The surface covered by this nanobody, on the Stage 0 sporulation protein A homolog from Clostridia, consists of a short strand, the helices flanking it and several nearby loops. It mixes hydrophobic patches with charged side chains, hydroxyls and exposed backbone. All structures and binding effects described here are computed, not measured.

Target sequence: MERCKVMVVDDQLWVRTMLLEALSSSGYLTFGVSNGKDALKMVHQEKPDIALIDMTIPGIDGFTLLAHLKKEKPDVAAIFMSGSSDMEYIDRARREGASGFLVKPFDMEELKSVLEELSTTLDLASRGEDRWEKDSGMGPMIS

Starting nanobody: QVQLQESGGGLVQAGGSLRLSCAASGNTYSISAMGWYRQAPGKEREFVAAIIWDGRANYADSVKGRFTISRDNAKNTVYLQMNSLKPEDTAVYYCASMSGRYWGQGTQVTVSS

Predicted complex (target, then binder):
């Protein structure tokens, strides 16, 4: 359970609480902040592996926040949460170094999938072993 | 919601090269990491390589230094460049999202000695 630490950046208390509960239930070590200033302080202190960032937090543009977070922890993997599915906006997130993107509204299955992809791939890189479970039910073999 | 389609498989002599492609369509922004698995006849499916939306990659020890995974996020396509191929690389290669949620149908790679 301590392999992956997720910081949630969202100014809406209800949303942040729900995300923290869902992530904790899925086995992540997780904490939340409500603004960019606290996000920068906590990335320095806690060194999260993943930052889940609401793009509409007041007072700072989410791309600017990501740039600052990476100065503190260059390998942090950022997932943006946005109400916009505009492909130019998504393309900008990619160019600015995001590791994932979620369009609101998203369900918990979508959130878990994005996080599992990142945590699994990052874990493989850090360990040098194939940790993929042979009996994980990885899709159909033949169509 | 998302479909994955592999291409680029074929027959090649040992020491040769192939490039596999995996095109993703649908809500592709929901995939933060994609990769390749392979399965030889009578063997279990094994991990080959993976890449994150941000460009970071990981490889199985058996292919390090010979295979390179890369991505074109604008085209939603992931590539596997396979160099210095060996007969033991013969397998069906599958593209997948790294959560295991989405899989392609596979492309055959055959390396003859």
């Amino acid at each position: 359970m301590e392999r992956c630490k997720v910081m949630v950046v969202d100014d809406q208390l209800w949303v942040r609480t729900m995300l923290l509960e869902a992530l904790s239930s899925s086995g992540y070590l997780t904490f939340g902040v409500s603004n960019g200033k606290d996000a920068l302080k906590m990335v320095h202190q806690e060194k999260p592996d993943i930052a889940l960032i609401d793009m509409t937090i007041p007072g700072i543009d989410g791309f600017t926040l990501l740039a600052h977070l990476k100065k503190e922890k260059p390998d942090v993997a950022a997932i943006f949460m946005s109400g916009s599915s505009d492909m130019e906006y998504i393309d900008r997130a990619r160019r600015e170094g995001a590791s994932g993107f979620l369009v609101k509204p998203f369900d918990m299955e979508e959130l878990k999938s994005v996080l599992e992809e990142l945590s699994t791939t990052l874990d493989l890189a850090s360990r040098g072993e194939d940790r993929w479970e042979k009996d994980s039910g990885m899709g159909p073999m033949i169509s | 919601q998302v479909q994955l389609q592999e291409s680029g498989g074929g027959l090649v002599q040992a020491g040769g090269s192939l490039r596999l492609s995996c095109a993703a369509s649908g809500n592709t922004y929901s995939i933060s990491a994609m990769g390749w698995y392979r399965q030889a006849p009578g063997k279990e499916r094994e991990f080959v390589a993976a890449i994150i939306w941000d460009g970071r990659a990981n490889y199985a020890d058996s292919v390090k230094g010979r295979f390179t995974i890369s991505r074109d996020n604008a085209k939603n396509t992931v590539y596997l460049q396979m160099n210095s191929l060996k007969p033991e690389d013969t397998a069906v290669y599958y593209c997948a999202s790294m959560s295991g949620r989405y899989w392609g149908q596979g492309t055959q790679v055959t390396v003859s000695s």

Numbering is sequential along each chain and follows no antibody scheme. In the binder's first loop, CDR1, Tyr29 rests on target Ile90 and Val103, while binder Ser32 and Ala33 hydrogen-bond to target Glu117, as does Ser99 of CDR3. In CDR2, Ile52 and Trp53 cover the strand and adjoining helices, and Asp54 bonds to the target's own Ser99. Each mutant is made from, and compared with, the best design so far, called the baseline.

## Mutant 1: D54Q

D54Q scores far below the baseline. Glutamine keeps the hydrogen bond to target Ser99 but loses aspartate's packing there, and binder Trp53 parts from target Ile90. The extra length or the missing charge may be responsible.

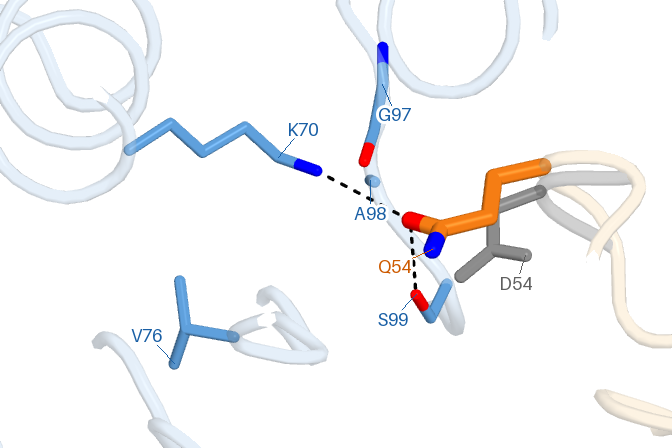
D54Q near target Lys70 and Ser99, with the old side chain gray, the new one orange and target residues blue. These views use one predicted model apiece and draw its polar contacts as dashes; the text counts only contacts that most of the models share.

## Mutant 2: Y29F+A50Q

With Y29F+A50Q, predicted binding is much weaker. One change strips the hydroxyl from the ring lying on target Ile90 and Val103; the other enlarges an alanine that grazes target Thr121. The complex cannot be modelled reliably, so the cause remains open.

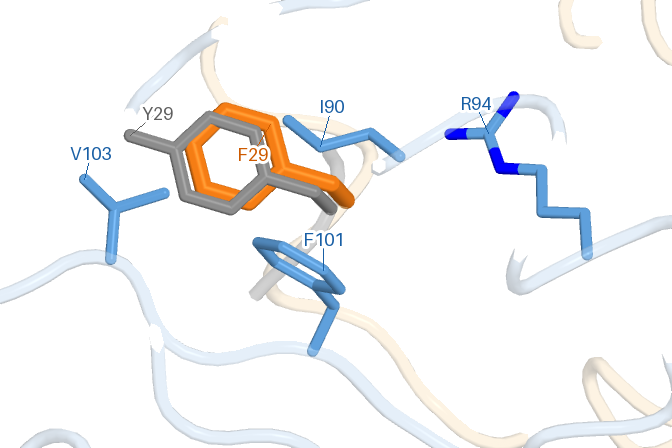
Y29F with target Ile90, Arg94, Phe101 and Val103.

## Mutant 3: R56K

R56K is expected to hurt. Arginine lies against target Asp75 and bonds to its backbone, whereas lysine loses both contacts and sits near target Lys70, where like charges probably repel. Binder Ser99 also loses its bond to target Glu117.

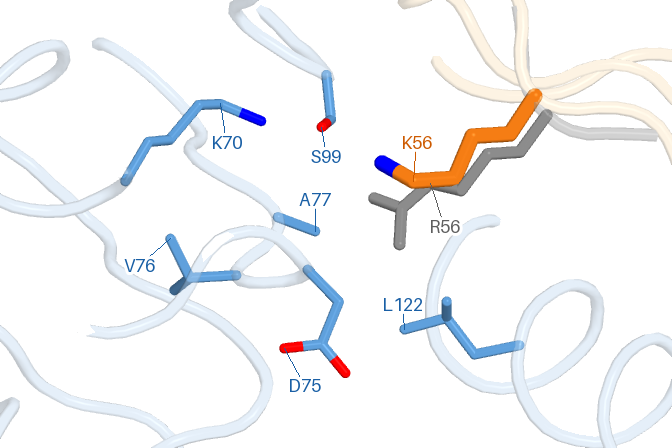
R56K with target Lys70, Asp75 and their neighbours.

## Mutant 4: S97Y

S97Y is inferior by the score. Tyrosine, like serine, only brushes target Glu117, but the binder shifts. Contacts form with target Glu110 and Thr121, while binder Ser32 loses its packing on target Leu118, its bond to target Val114 and its backbone bond to target Glu117. The ring seems to disturb the fit without adding a useful contact itself.

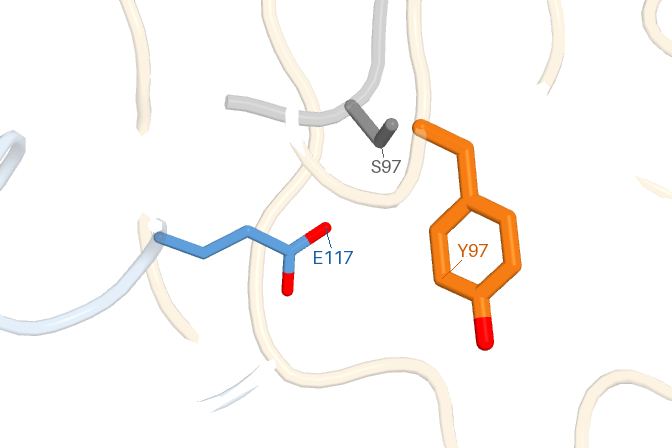
S97Y beside target Glu117.

## Mutant 5: A33S+I52V+D54N

A33S+I52V+D54N scores far below the baseline. Binder Ser33 adds a hydrogen bond to target Thr121, and binder Asn54 adds one to the backbone of target Gly97. However, the shorter valine gives up isoleucine's contacts with target Leu118, Thr121 and Leu122, and binder Arg56 loses its bond to target Asp75. The new polar contacts may not repay these losses, though no single change can be blamed.

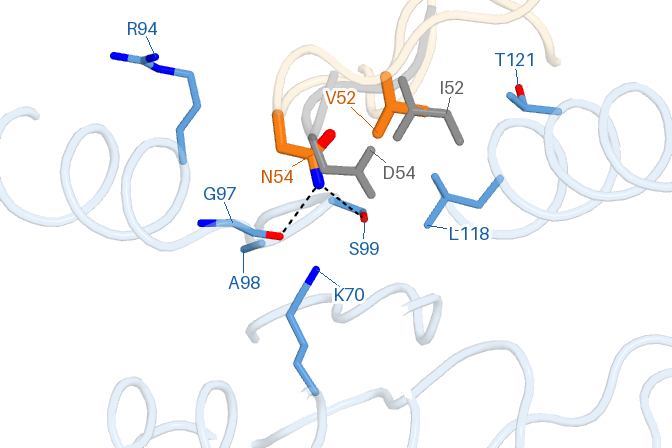
I52V and D54N with target Gly97, Ser99, Leu118 and Thr121.

## Mutant 6: Y29M+I52N

Predicted binding is much weaker for Y29M+I52N. In a shifted pose, methionine keeps target Ile90 but trades target Val103 for Met87. Asparagine bonds to target Thr121 while abandoning target Ser99, Leu118 and Leu122. A polar amide plausibly suits those leucines poorly, although either change could carry the penalty.

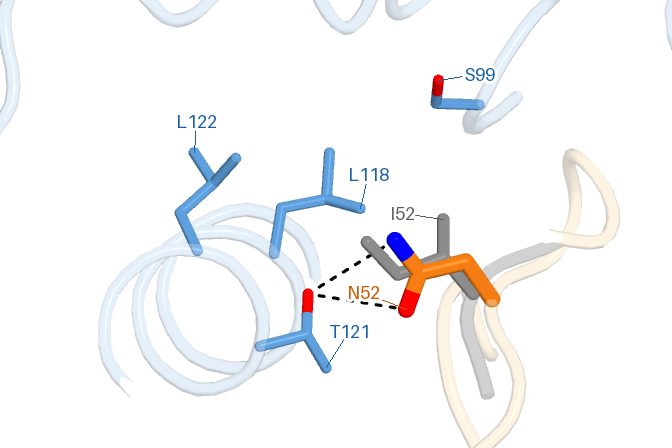
I52N with target Ser99, Leu118, Thr121 and Leu122.

## Mutant 7: Y29E+I31G+S32W

Y29E+I31G+S32W is expected to hurt greatly. Glutamate loses the tyrosine's hydrophobic packing, and glycine makes no lasting contact. Tryptophan lies on target Leu102 and Val114 and bonds to target Glu117, but lacks serine's backbone-mediated bonds. The binder moves, bringing its Arg56 near the like charge of target Lys70. These effects cannot be separated.

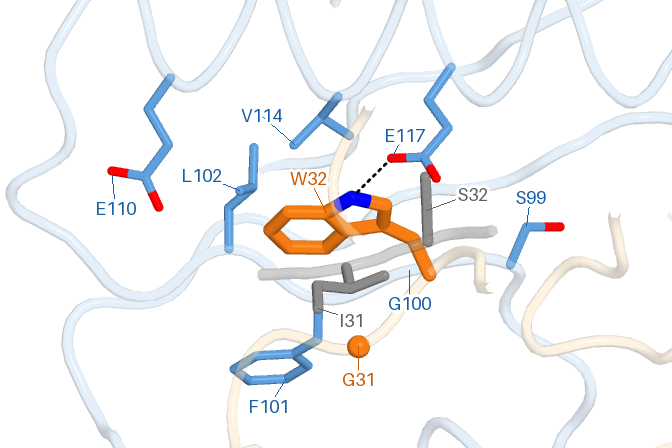
S32W and I31G with target Leu102, Val114 and Glu117.

## Mutant 8: A33N+R101N

By the score, A33N+R101N is far inferior. The original alanine sits directly against target Glu117, while the arginine only skims target Glu109, Glu110 and Ser113. Crowding at binder position 33 is plausible, but no dependable pose emerges to confirm it.

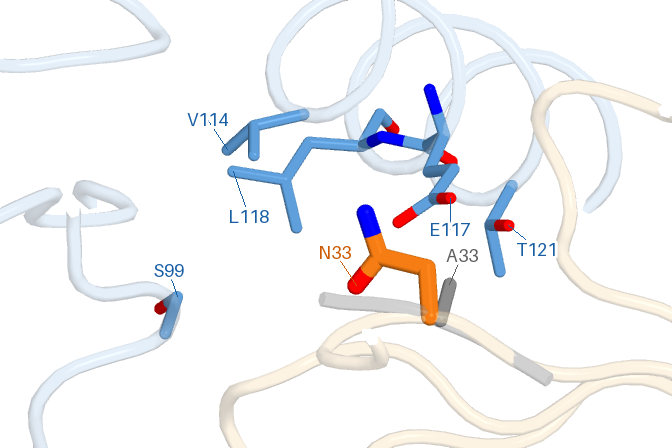
A33N laid onto the earlier design's pose, with target Glu117, Leu118 and Thr121.

## Mutant 9: A57T

A57T scores above the baseline and is carried forward. Neither alanine nor threonine touches the target steadily from this CDR2 position, so the contacts do not explain the gain.

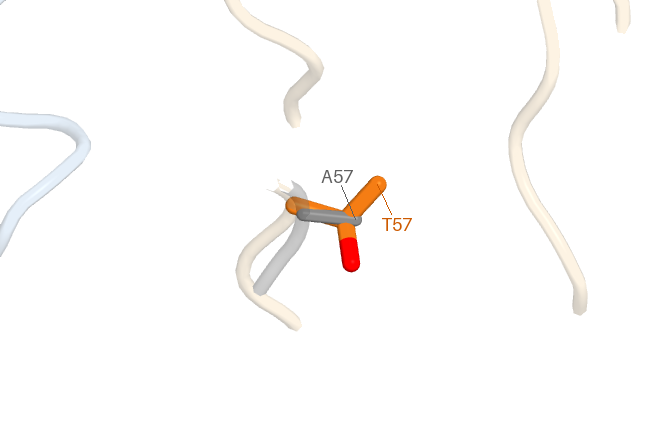
A57T, with no target residue close enough to be drawn.

## Mutant 10: Y29F+S30T+A33V

Y29F+S30T+A33V gives weaker predicted binding than the new baseline. Phenylalanine preserves the packing on target Ile90 and Val103, and threonine reaches target Leu102. Valine touches target Glu117 and Leu118, but the pose shifts, and binder residues 32 and 33 both lose their hydrogen bonds to that glutamate. New bonds elsewhere apparently do not compensate.

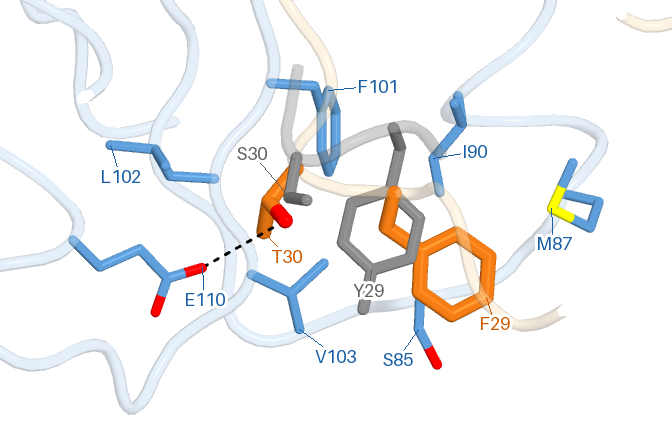
Y29F and S30T with target Ile90, Leu102 and Val103.

## Mutant 11: R101D

R101D is inferior by the score. Where the CDR3 arginine makes only glancing contact, aspartate gains a hydrogen bond to target Ser113. It also places negative charge near target Glu109 and Glu110, which may cost more than the bond returns.

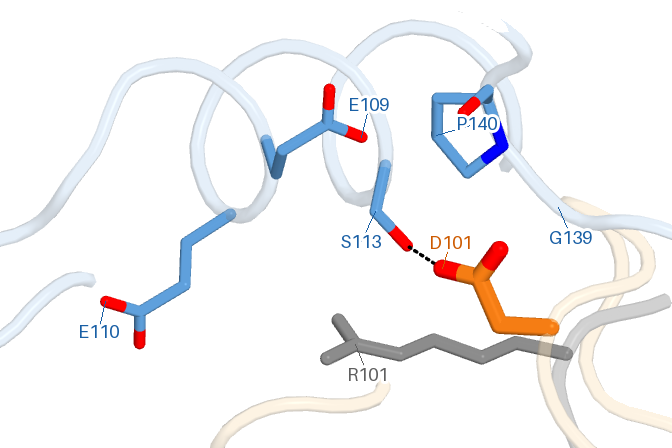
R101D with target Glu109, Glu110 and Ser113.

## Mutant 12: A33R

A33R makes predicted binding far weaker. Arginine might seem a natural partner for target Glu117, yet the mutant has no trustworthy pose. Alanine already holds its backbone within bonding distance of that glutamate, probably leaving little room for a long side chain.

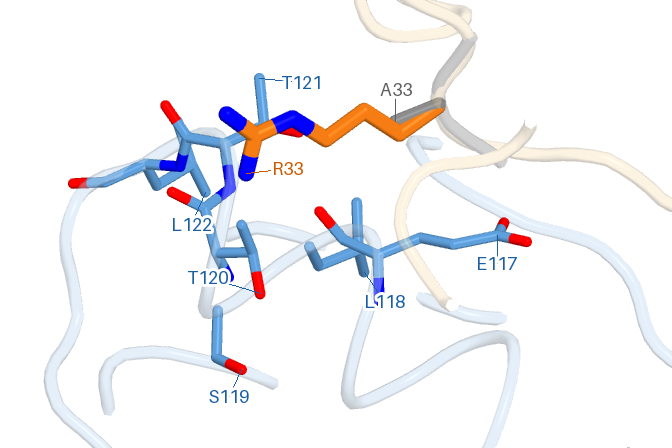
A33R laid onto the earlier design's pose, with target Glu117 through Leu122.

## Mutant 13: S32K

S32K scores far below the baseline. Lysine stretches across target Gly100, Phe101, Val114 and Leu118 and keeps the backbone bond to target Glu117, but the serine hydroxyl's bonds disappear. Binder Ser99 also loses its bond to that glutamate. Burying a long, charged side chain among nonpolar groups is a likely cost.

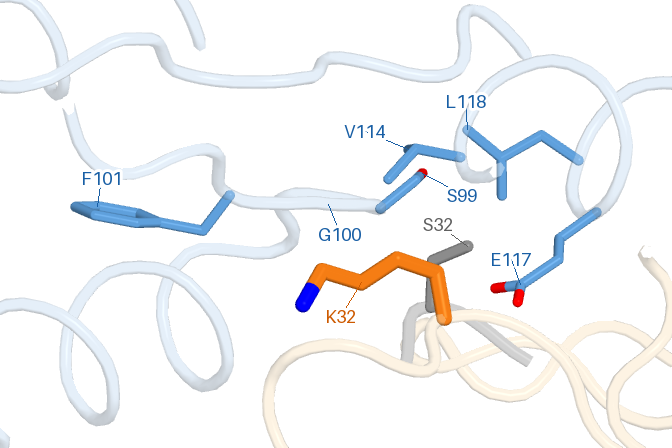
S32K with target Phe101, Val114, Glu117 and Leu118.

## Mutant 14: S30R

S30R scores about level with the baseline and is not kept. Arginine turns a marginal contact position into a salt bridge with target Glu110, while binder Ser32 loses its side-chain bonds to target Val114 and Glu117. Gain and loss may cancel.

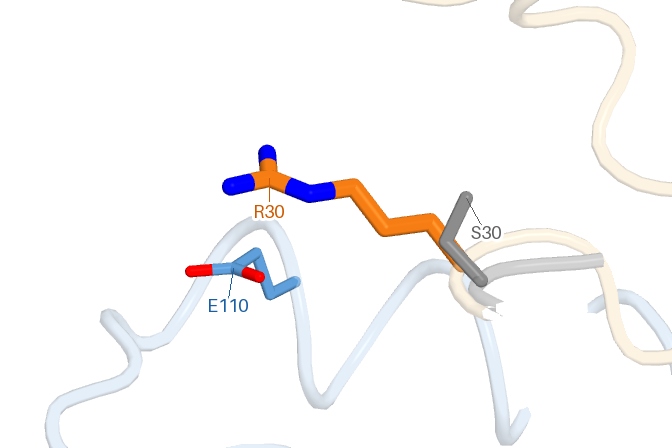
S30R beside target Glu110.

## Mutant 15: A50N+I52M+D54H

A50N+I52M+D54H is expected to hurt severely. The changes put longer or bulkier side chains where CDR2 meets target Ser99 and Thr121. They may overfill the space, but without a reliable model of the complex this remains conjecture.

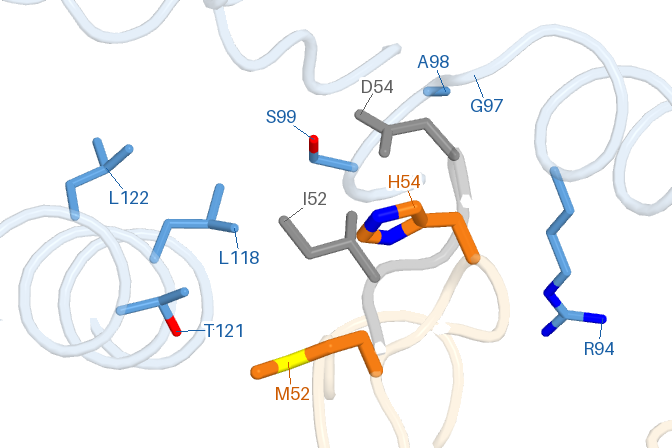
I52M and D54H with target Ser99, Leu118 and Thr121.

## Mutant 16: I31V+W53I

I31V+W53I is superior by the score and becomes the baseline. Valine, like its predecessor, scarcely reaches target Glu117. Tryptophan's broad footprint over target Ile90, Ala93, Arg94 and Ala98 through Phe101 shrinks to target Ser99 alone, and binder Ser32 loses hydrogen bonds and packing. These contacts do not account for the improvement, which cannot be assigned to either change.

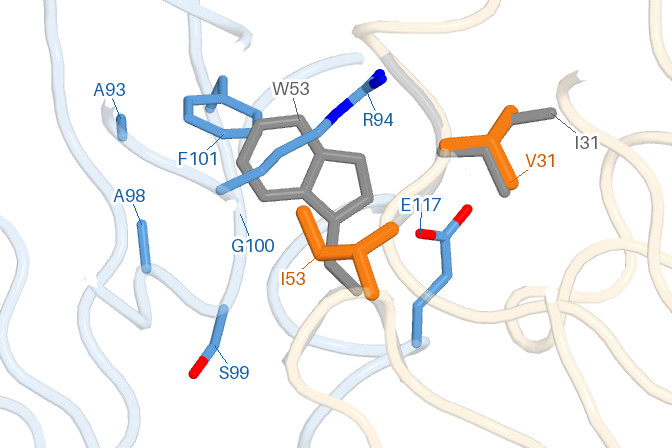
W53I and I31V with target Arg94, Ser99, Phe101 and Glu117.

## Mutant 17: I53W+T57L+N58V

With I53W+T57L+N58V, predicted binding is stronger, and all three changes are kept. Tryptophan recovers its footprint, and binder Ser32 its lost contacts. Where threonine had no steady partner, leucine lies along target Glu133, Lys134 and Asp135, pairing backbone to backbone with the first of them. Valine exchanges asparagine's bond to target Thr121 for packing on target Leu124, Ala125 and Trp132.

The pose shifts, and binder Ile52 leaves target Leu118 and Leu122. Wider coverage by CDR2 plausibly outweighs that loss, though the credit belongs to the combination.

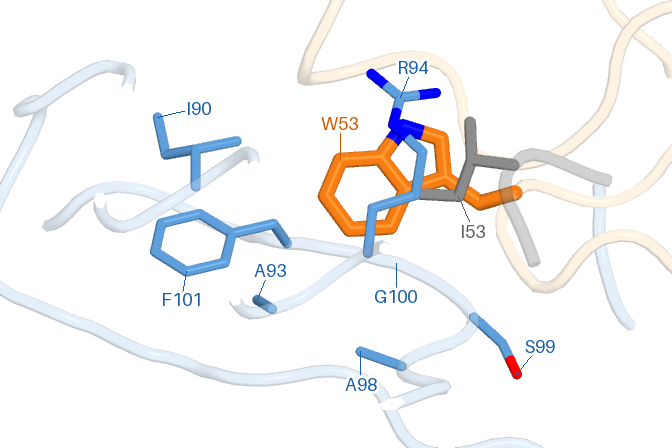
I53W, with the old binder laid onto the new pose, beside target Ile90, Arg94 and Phe101.

## What the target favors

Mutant 17 is the best design overall. It scores far above the starting nanobody, from which it differs by I31V+A57L+N58V, and its interface is predicted with confidence.

Final nanobody: QVQLQESGGGLVQAGGSLRLSCAASGNTYSVSAMGWYRQAPGKEREFVAAIIWDGRLVYADSVKGRFTISRDNAKNTVYLQMNSLKPEDTAVYYCASMSGRYWGQGTQVTVSS

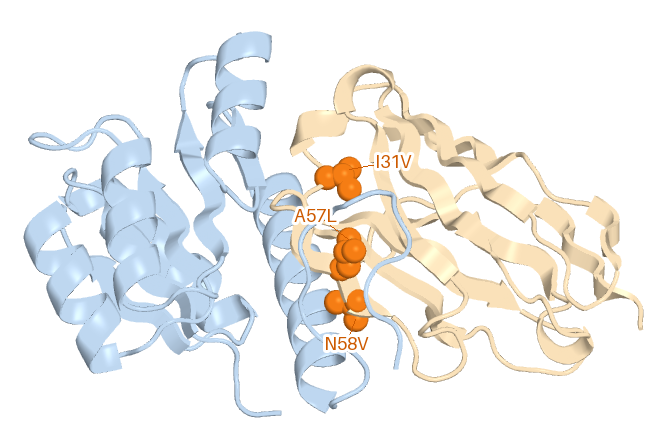
The final complex, with the target pale blue, the binder pale orange and side chains that differ from the start as orange spheres.

The predictions favor small binder residues around target Glu117: Ser32 and Ser99 for hydrogen bonding, and Ala33 for close packing. Beside them, the best design keeps an aromatic ring at position 29 against target Ile90 and Val103.

In CDR2, the favored pattern is hydrophobic side chains at 52, 53, 57 and 58, the last two reaching the target loop around Trp132. Binder Trp53 covers a broad patch, although one improved mutant does without it. Binder Asp54, facing target Ser99, and binder Arg56, facing the backbone of target Asp75, are preferred to glutamine and lysine respectively.

The predictions disfavor bulk at binder positions 32, 33 and 97, and an acid at 101 near the target's glutamates. Mutants replacing binder Tyr29, Ala50 or Ile52 also score lower, though always alongside other changes. An added hydrogen bond or salt bridge is no assurance of stronger predicted binding, especially when existing contacts are lost with it.